Editing a Minibinder Against a Bradyrhizobium Multi-Ubiquitin Domain-Containing Protein

The target, a multi-ubiquitin domain-containing protein from Bradyrhizobium, was represented by this sequence: MTSQAIEDTEKKPDDHGKDFVEVSIDGKPKSIHRGSYTLPDLKQALGVDASLDLDVIEKDGAFHTIGDNERTTVKEGEKFISHVKKGGSS

The starting binder had 81 residues: DNGFTKKEIKAIRAILEPILATLMGIINMLFYELGEAEEKEAAGIGVKKARKKAKRLRRKLRRVFKIFLRLADIYYSLKAQ

In silico complex, binder last:
């Protein structure tokens, strides 16, 4: 009965929470899986409506609007903001 | 020991919620205006003026967003006893 032990991964000193990182979306803390995301997947993980733009906040405080074909590597402490699409020609 | 009660947290959040909503509305308006300025710059229409306006709008966005984040941190960090 013990011969079929399920893989008990070693304790994670970075712990299992390191597969999940805390980020901020519109000021709200949220736990999502670390790693690379397409924009649609990132919006879904953050709970952002598909019609909105999504920016990541860079180290210098600048806003980087994530492009439609841009992949984003999510790691601990990332700050995201959603907003209406920027104005201009429709 | 000097933490807030559930009732106090509710009251503080009720005050912060409309403020946060207003700040987000301002942020969205600023992003909309920034996009207009950036589009004019890219199209070569009044490039100097458009670039100057975009720079001013980015500064306002940073300032407003900083205030928004500070208040959001208070909102989401409140813990009941």
């Amino acid at each position: 009965m013990t011969s079929q032990a399920i893989e008990d991964t070693e304790k994670k000193p970075d712990d299992h929470g390191k597969d999940f990182v805390e980020v901020s979306i519109d000021g709200k803390p949220k736990s999502i899986h670390r790693g690379s995301y397409t924009l649609p997947d990132l919006k879904q993980a953050l709970g952002v409506d598909a019609s909105l733009d999504l920016d990541v906040i860079e180290k210098d405080g600048a806003f980087h609007t994530i492009g439609d074909n841009e992949r984003t590597t999510v790691k601990e402490g990332e700050k995201f903001i959603s907003h209406v699409k920027k104005g201009g020609s429709s | 020991d000097n933490g807030f009660t559930k009732k106090e947290i509710k009251a503080i959040r009720a005050i912060l919620e409309p403020i946060l909503a207003t700040l987000m509305g301002i942020i969205n308006m600023l992003f909309y205006e920034l996009g207009e300025a950036e589009e004019k710059e890219a199209a070569g229409i009044g490039v100097k003026k458009a670039r100057k306006k975009a720079k001013r709008l980015r500064r306002k966005l940073r300032r407003v967003f900083k205030i928004f984040l500070r208040l959001a941190d208070i909102y989401y960090s409140l813990k009941a006893q």

The site lay mostly on target strands, where hydrophobic I57, F63 and I81 sat among polar residues such as D26, D55 and H83. It extended to G27 and P29 and to the loop carrying K86 and G87. The binder met this surface with two helices, the first bearing M24, N28 and F31, and the second L61, F65, F68 and Y76. All structures and effects on binding here were computed estimates, not measurements. Each round was compared with the parent sequence, the best design up to that point.

Round 1 changed F to D at position 65, where the binder's second helix lay against target I57, F63 and I81. With this edit, predicted affinity fell sharply. The model could no longer place the binder reliably. Aspartate is short and charged, so it probably left the hydrophobic patch uncovered while being costly to bury.

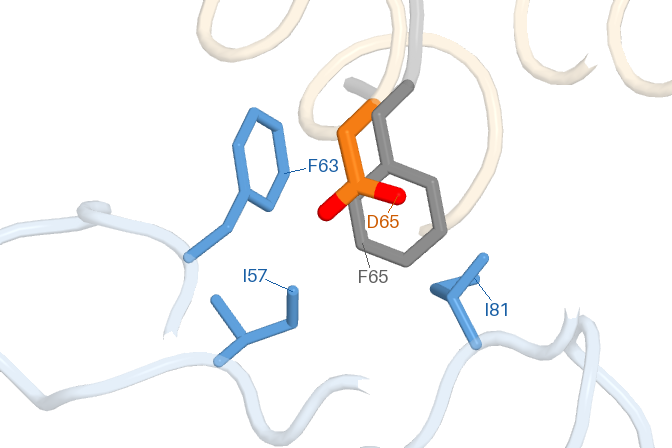
The F to D edit at position 65 beside target I57, F63 and I81, with the old side chain gray, the new one orange and target residues blue. The close-ups each come from a single predicted structure, whose polar contacts are dashed; the text goes by what most predictions agree on, which may be fewer bonds.

Round 2 changed Y to F at position 76, farther along that helix, where the tyrosine touched target G27, K28 and P29. In short, binding was likely worse. Phenylalanine reached the same residues, so the contacts did not explain the loss. The missing hydroxyl may have suited this edge of the site.

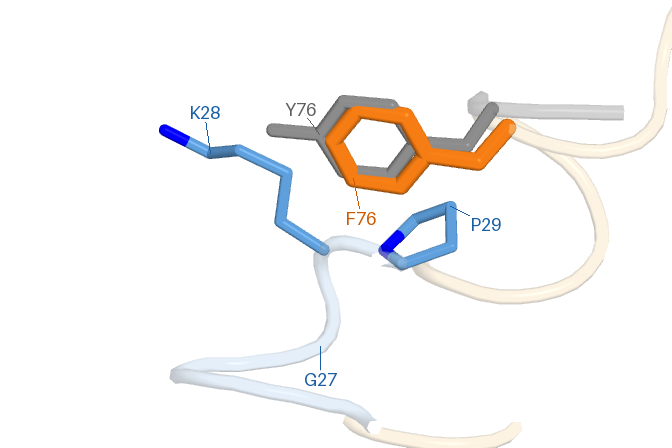
The Y to F edit at position 76, with target G27, K28 and P29.

Round 3 changed E to K at position 38, a first-helix residue that formed a salt bridge with target K86. Introducing lysine raised the predicted affinity, and the variant became the parent sequence. K38 had no lasting contact with the target, but binder E39 took over the bridge to K86. Binder I27 left target I81, and binder N28 lost its packing against H83 and its hydrogen bond to the V84 backbone. The contacts gave no clear reason for the gain, although one glutamate may have been enough for K86.

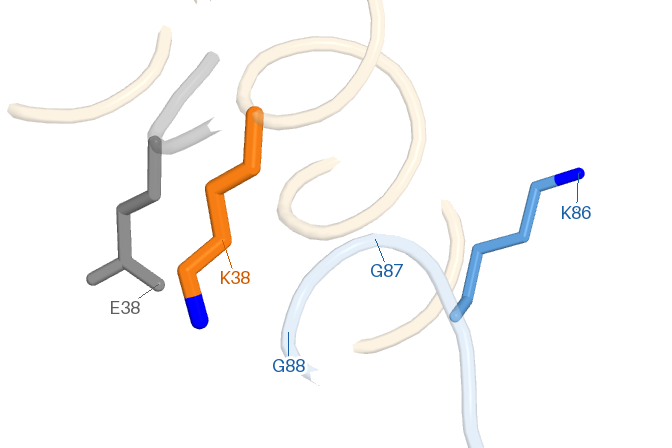
The E to K edit at position 38, with target K86, G87 and G88.

Round 4 changed M to W at position 24, F to Y at 68, L to V at 69 and Y to D at 76. On the target, M24 had touched D26 and I81, F68 had touched D26 and G27, L69 had reached K79, and Y76 had rested on K28 and P29. Following these edits, the binder was expected to hold far less tightly. No dependable arrangement of the complex emerged. Crowding by tryptophan or loss of the ring at 76 could have contributed, but no edit could be singled out.

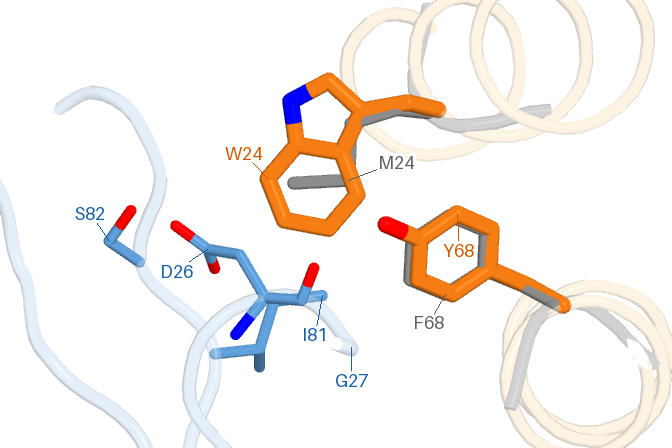
The M to W edit at 24 and F to Y edit at 68, laid onto the parent's pose, with target D26, G27, I81 and S82.

Round 5 changed F to Y at position 31, Y to L at 32, K to R at 38 and F to V at 68. F31 had lain against target F63, I81 and H83, Y32 against K86, and F68 against D26 and G27, while K38 was free. The variant looked like a much poorer binder in the prediction. Y31 hydrogen-bonded to target D55 but left I81, L32 only grazed K86, and neither R38 nor V68 engaged the target. Binder N28 and R58 gained hydrogen bonds to the target backbone. The lost packing plausibly outweighed the new bonds, though the edits could not be separated.

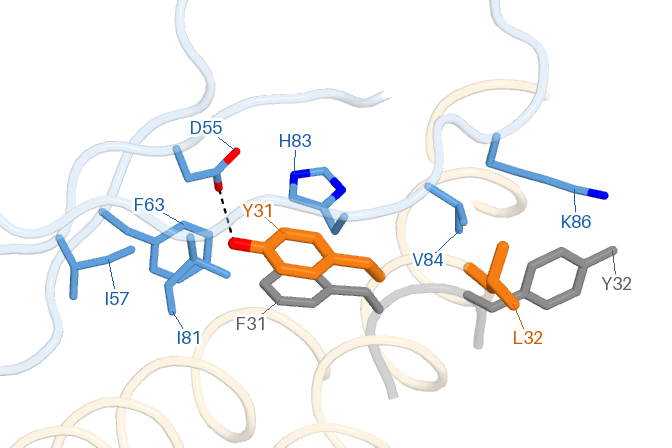
The F to Y edit at 31 and Y to L edit at 32, with target residues including D55, F63, I81, H83 and K86.

Round 6 changed A to R at position 42, a first-helix residue with no regular target contact. With arginine there, affinity was predicted to stay put, and the edit was not kept. R42 formed a hydrogen bond to the backbone of target G87. An exposed bond between a flexible side chain and a glycine-rich loop competes with water, which may explain why it added little.

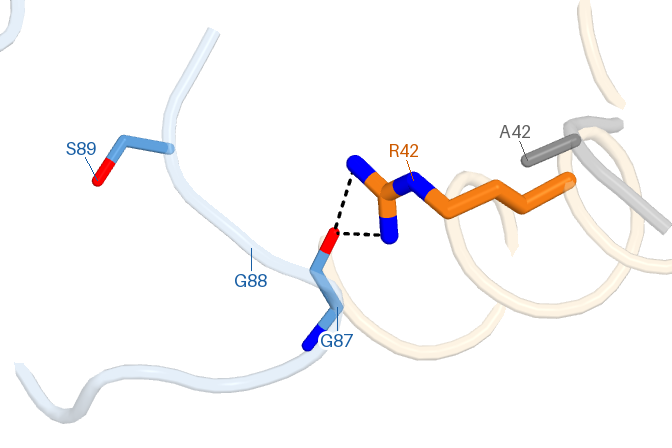
The A to R edit at position 42, with target G87, G88 and S89.

Round 7 changed L to F at position 61, where the leucine met target F63 one helical turn from binder F65. The computed verdict was much worse binding. F61 touched both I57 and F63, and binder L34 also reached F63. However, binder F65 lost F63, and binder E39 lost G87. The larger ring probably displaced a neighbor that already fitted well.

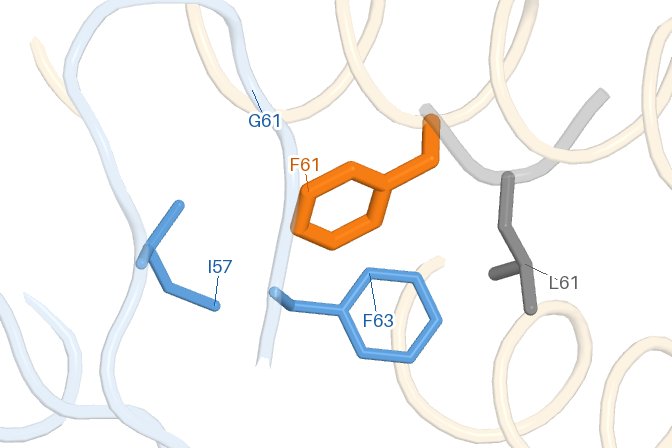
The L to F edit at position 61, with target I57, G61 and F63.

Round 8 changed L to F at position 69, one turn to the other side of F65, where the leucine touched only target K79. Introducing this ring increased the modelled affinity, and the variant became the parent sequence. F69 kept K79 and added G27, I57 and I81. Binder F31 traded I81 for D55, while binder L34 and R58 reached F63. The substitution was the same as at position 61, but here the ring apparently had room to cover more hydrophobic surface.

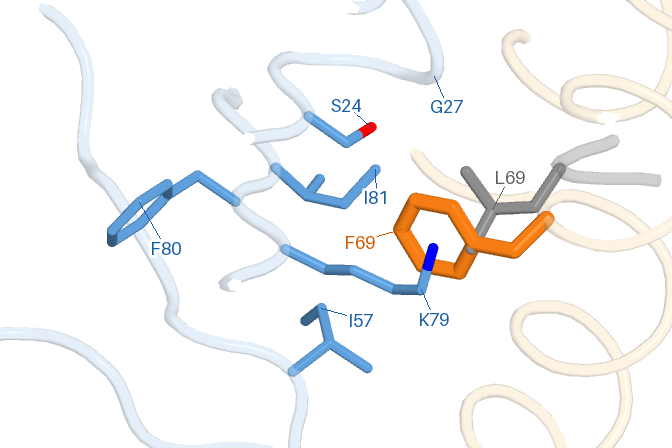
The L to F edit at position 69, with target residues including G27, I57, K79 and I81.

Round 9 changed F to V at position 31, Y to Q at 32, F to L at 69 and A to L at 72. F31 had contacted target D55, F63 and H83, F69 had spanned G27, I57, K79 and I81, and A72 had sat against G27. Y32 had no persistent partner in this parent. After these edits, predicted binding was far weaker. The binder's position became uncertain. Reversing the previous gain presumably cost something, and shrinking residue 31 or enlarging residue 72 may have added to it.

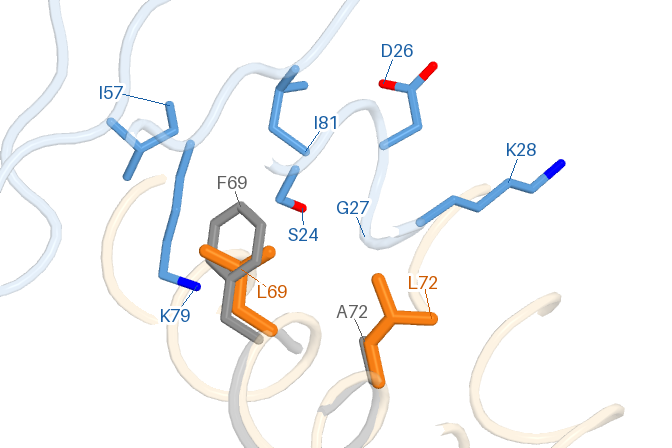
The F to L edit at 69 and A to L edit at 72, laid onto the parent's pose, with target residues including G27, I57, K79 and I81.

Round 10 changed R to I at position 63 of the binder, a second-helix residue that did not engage the target. The variant looked neither better nor worse in the model and was set aside. The isoleucine also stayed clear of the target, although binder F65 picked up G61. This position probably lay too far from the interface to matter much.

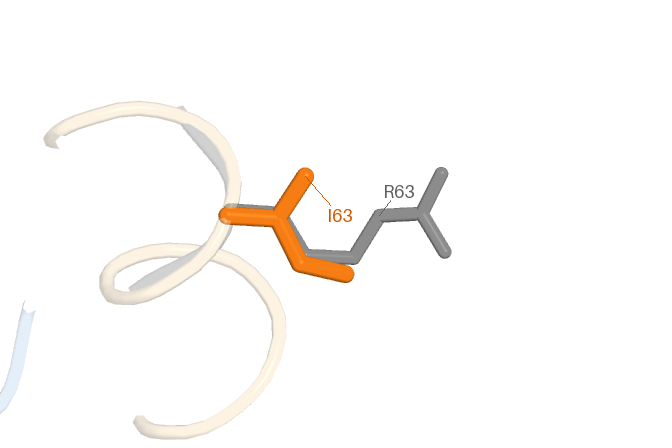
The R to I edit at binder position 63, with no target residue close enough to be drawn.

Round 11 changed E to L at position 39, where the glutamate lay along target K86 and formed a salt bridge with it. With leucine in place, predicted affinity held steady, and the parent sequence was retained. L39 touched G87 instead. Either the exposed salt bridge was worth little or the new packing made up for it.

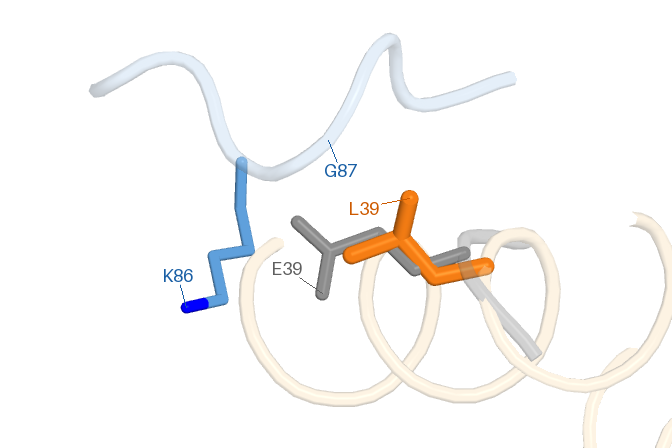
The E to L edit at position 39, with target K86 and G87.

Round 12 changed F to H at position 65, where the phenylalanine still covered target I57, F63 and I81. The upshot was a large predicted loss of binding. H65 touched I57, G61 and F63 but not I81. Binder L34 and R58 lost F63, and binder K66 lost D60. Together with the aspartate result, this suggested that the patch needed a large nonpolar side chain, and that a smaller, polar ring was not enough.

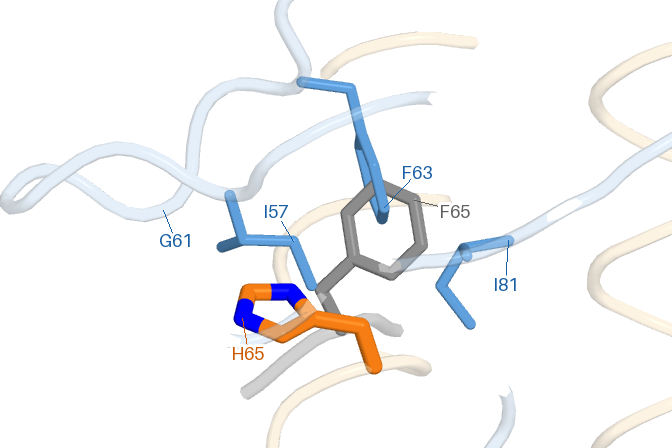
The F to H edit at position 65, with target I57, G61, F63 and I81.

Round 13 changed N to Q at position 28, G to D at 46, K to R at 53 and A to Q at 54. N28 had only brushed target S82 and H83, and the other residues, in the connecting loop and second helix, had no stable contacts. Introducing these edits raised the computed affinity, and all four passed into the parent sequence. Q28 hydrogen-bonded to the S82 backbone and lay against H83, while the other three remained off the target. Binder K38 gained a hydrogen bond to the S90 backbone, and binder F65 reached G61. Glutamine's extra length was a plausible cause, but it was never tested alone.

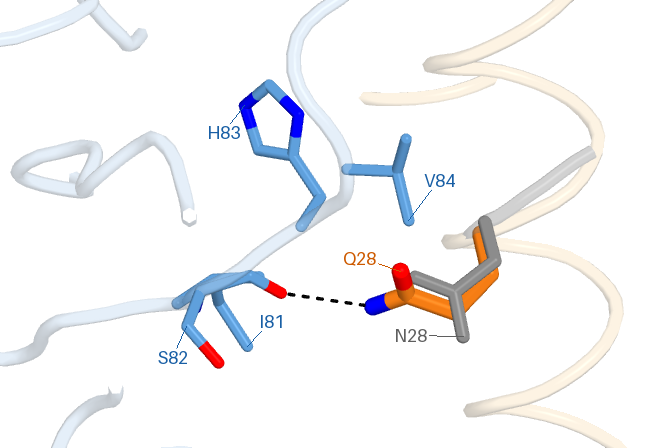
The N to Q edit at position 28, with target I81, S82, H83 and V84.

Round 14 changed Y to H at position 76, where the tyrosine rested on target K28 and P29. Following this edit, the binder was expected to bind about as tightly as before, and tyrosine stayed. H76 kept P29, gave up K28 and hydrogen-bonded to the G27 backbone, while binder F68 lost I81. Since phenylalanine had fared worse, this position seemed to prefer a ring with a polar group.

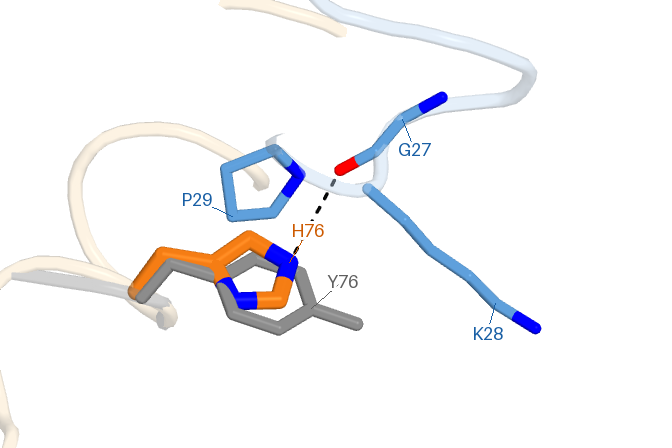
The Y to H edit at position 76, with target G27, K28 and P29.

Round 15 changed F to H at position 31, where the phenylalanine contacted target D55, F63, I81 and H83. The variant looked like a weaker binder in the model. H31 kept F63 and H83 and hydrogen-bonded to D55, but lost I81, much as tyrosine had in round 5. Binder K38 also lost its bond to S90. A bond to D55 apparently did not repay the loss of nonpolar packing.

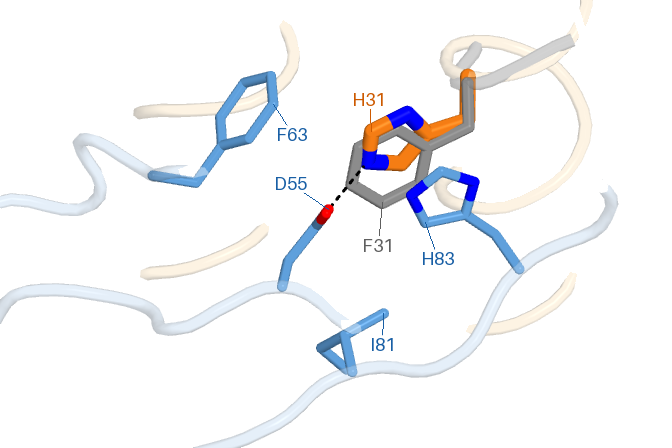
The F to H edit at position 31, with target D55, F63, I81 and H83.

Round 16 changed Q to E at position 28, F to V at 31, F to Y at 69 and Y to Q at 76. On the target, Q28 had engaged S82 and H83, and F31 had covered D55, F63, I81 and H83. F69 had touched I57, K79 and I81, and Y76 had touched K28 and P29. With these edits, predicted affinity dropped steeply. The model found no trustworthy binding mode. Removing two rings while adding charge and a hydroxyl at the interface was probably too disruptive, though each edit's share was unknown.

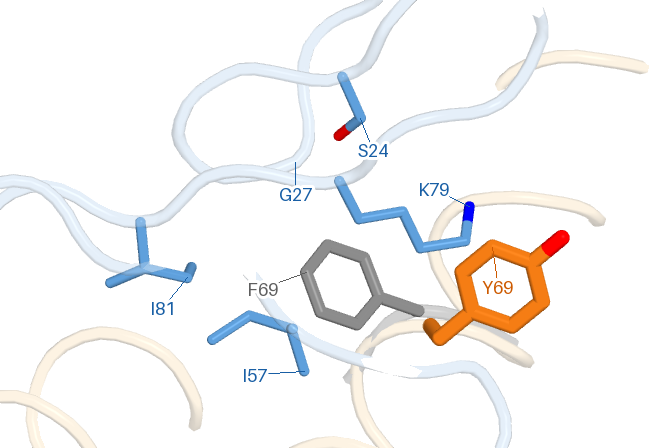
The F to Y edit at position 69, laid onto the parent's pose, with target residues including I57, K79 and I81.

Round 17 changed F to Q at position 31, K to Q at 38, R to M at 62 and F to Q at 68. F31 had the same partners as before, K38 met target G87 and S90, and F68 touched D26, G27 and I81. R62 lay along target G61 and A62 and formed a salt bridge with D60. In brief, binding was likely far worse. The binder had no well-defined placement. Losing two nonpolar rings and a salt bridge together could account for this, without implicating any one edit.

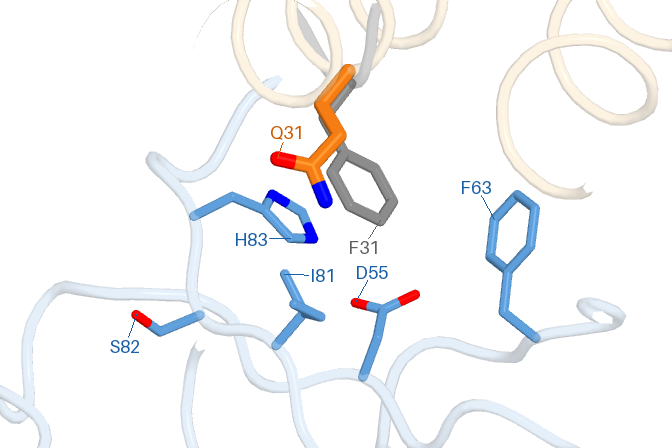
The F to Q edit at position 31, laid onto the parent's pose, with target residues including D55, F63, I81 and H83.

The best design overall was the parent sequence from round 13: DNGFTKKEIKAIRAILEPILATLMGIIQMLFYELGEAKEKEAAGIDVKKARKRQKRLRRKLRRVFKIFFRLADIYYSLKAQ

It carried E to K at position 38, L to F at 69, N to Q at 28, G to D at 46, K to R at 53 and A to Q at 54. It was predicted to bind far better than the starting design, with a well-defined interface.

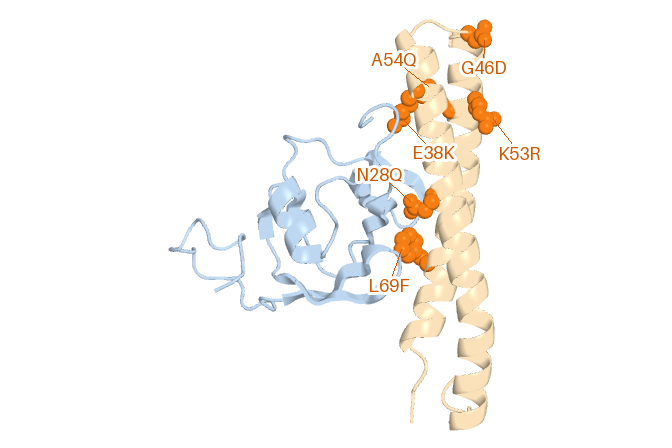
The whole final complex, with the target pale blue, the binder pale orange and side chains that differ from the start as orange spheres.

The predictions favored a binder that covered target I57, F63 and I81 with phenylalanines at positions 31, 65 and 69, and kept the smaller leucine at 61. F68 extended this surface toward target D26 and G27, although it was only edited in groups. At position 76 they favored a ring with a polar group, either tyrosine or histidine. The best design also had glutamine at 28 reaching the target S82 backbone, lysine in place of glutamate at 38, and salt bridges from binder R62 to target D60 and from binder D73 to target K79. Of these, only the lysine was tested alone. Binder positions 39, 42 and 63 tolerated the substitutions tried.

The predictions argued against polar or charged side chains at 31 and 65, extra bulk at 61, and replacing several interface rings at once. New hydrogen bonds did not by themselves improve predicted binding, and the most consistent preference was for well-fitted nonpolar packing at the center of the site.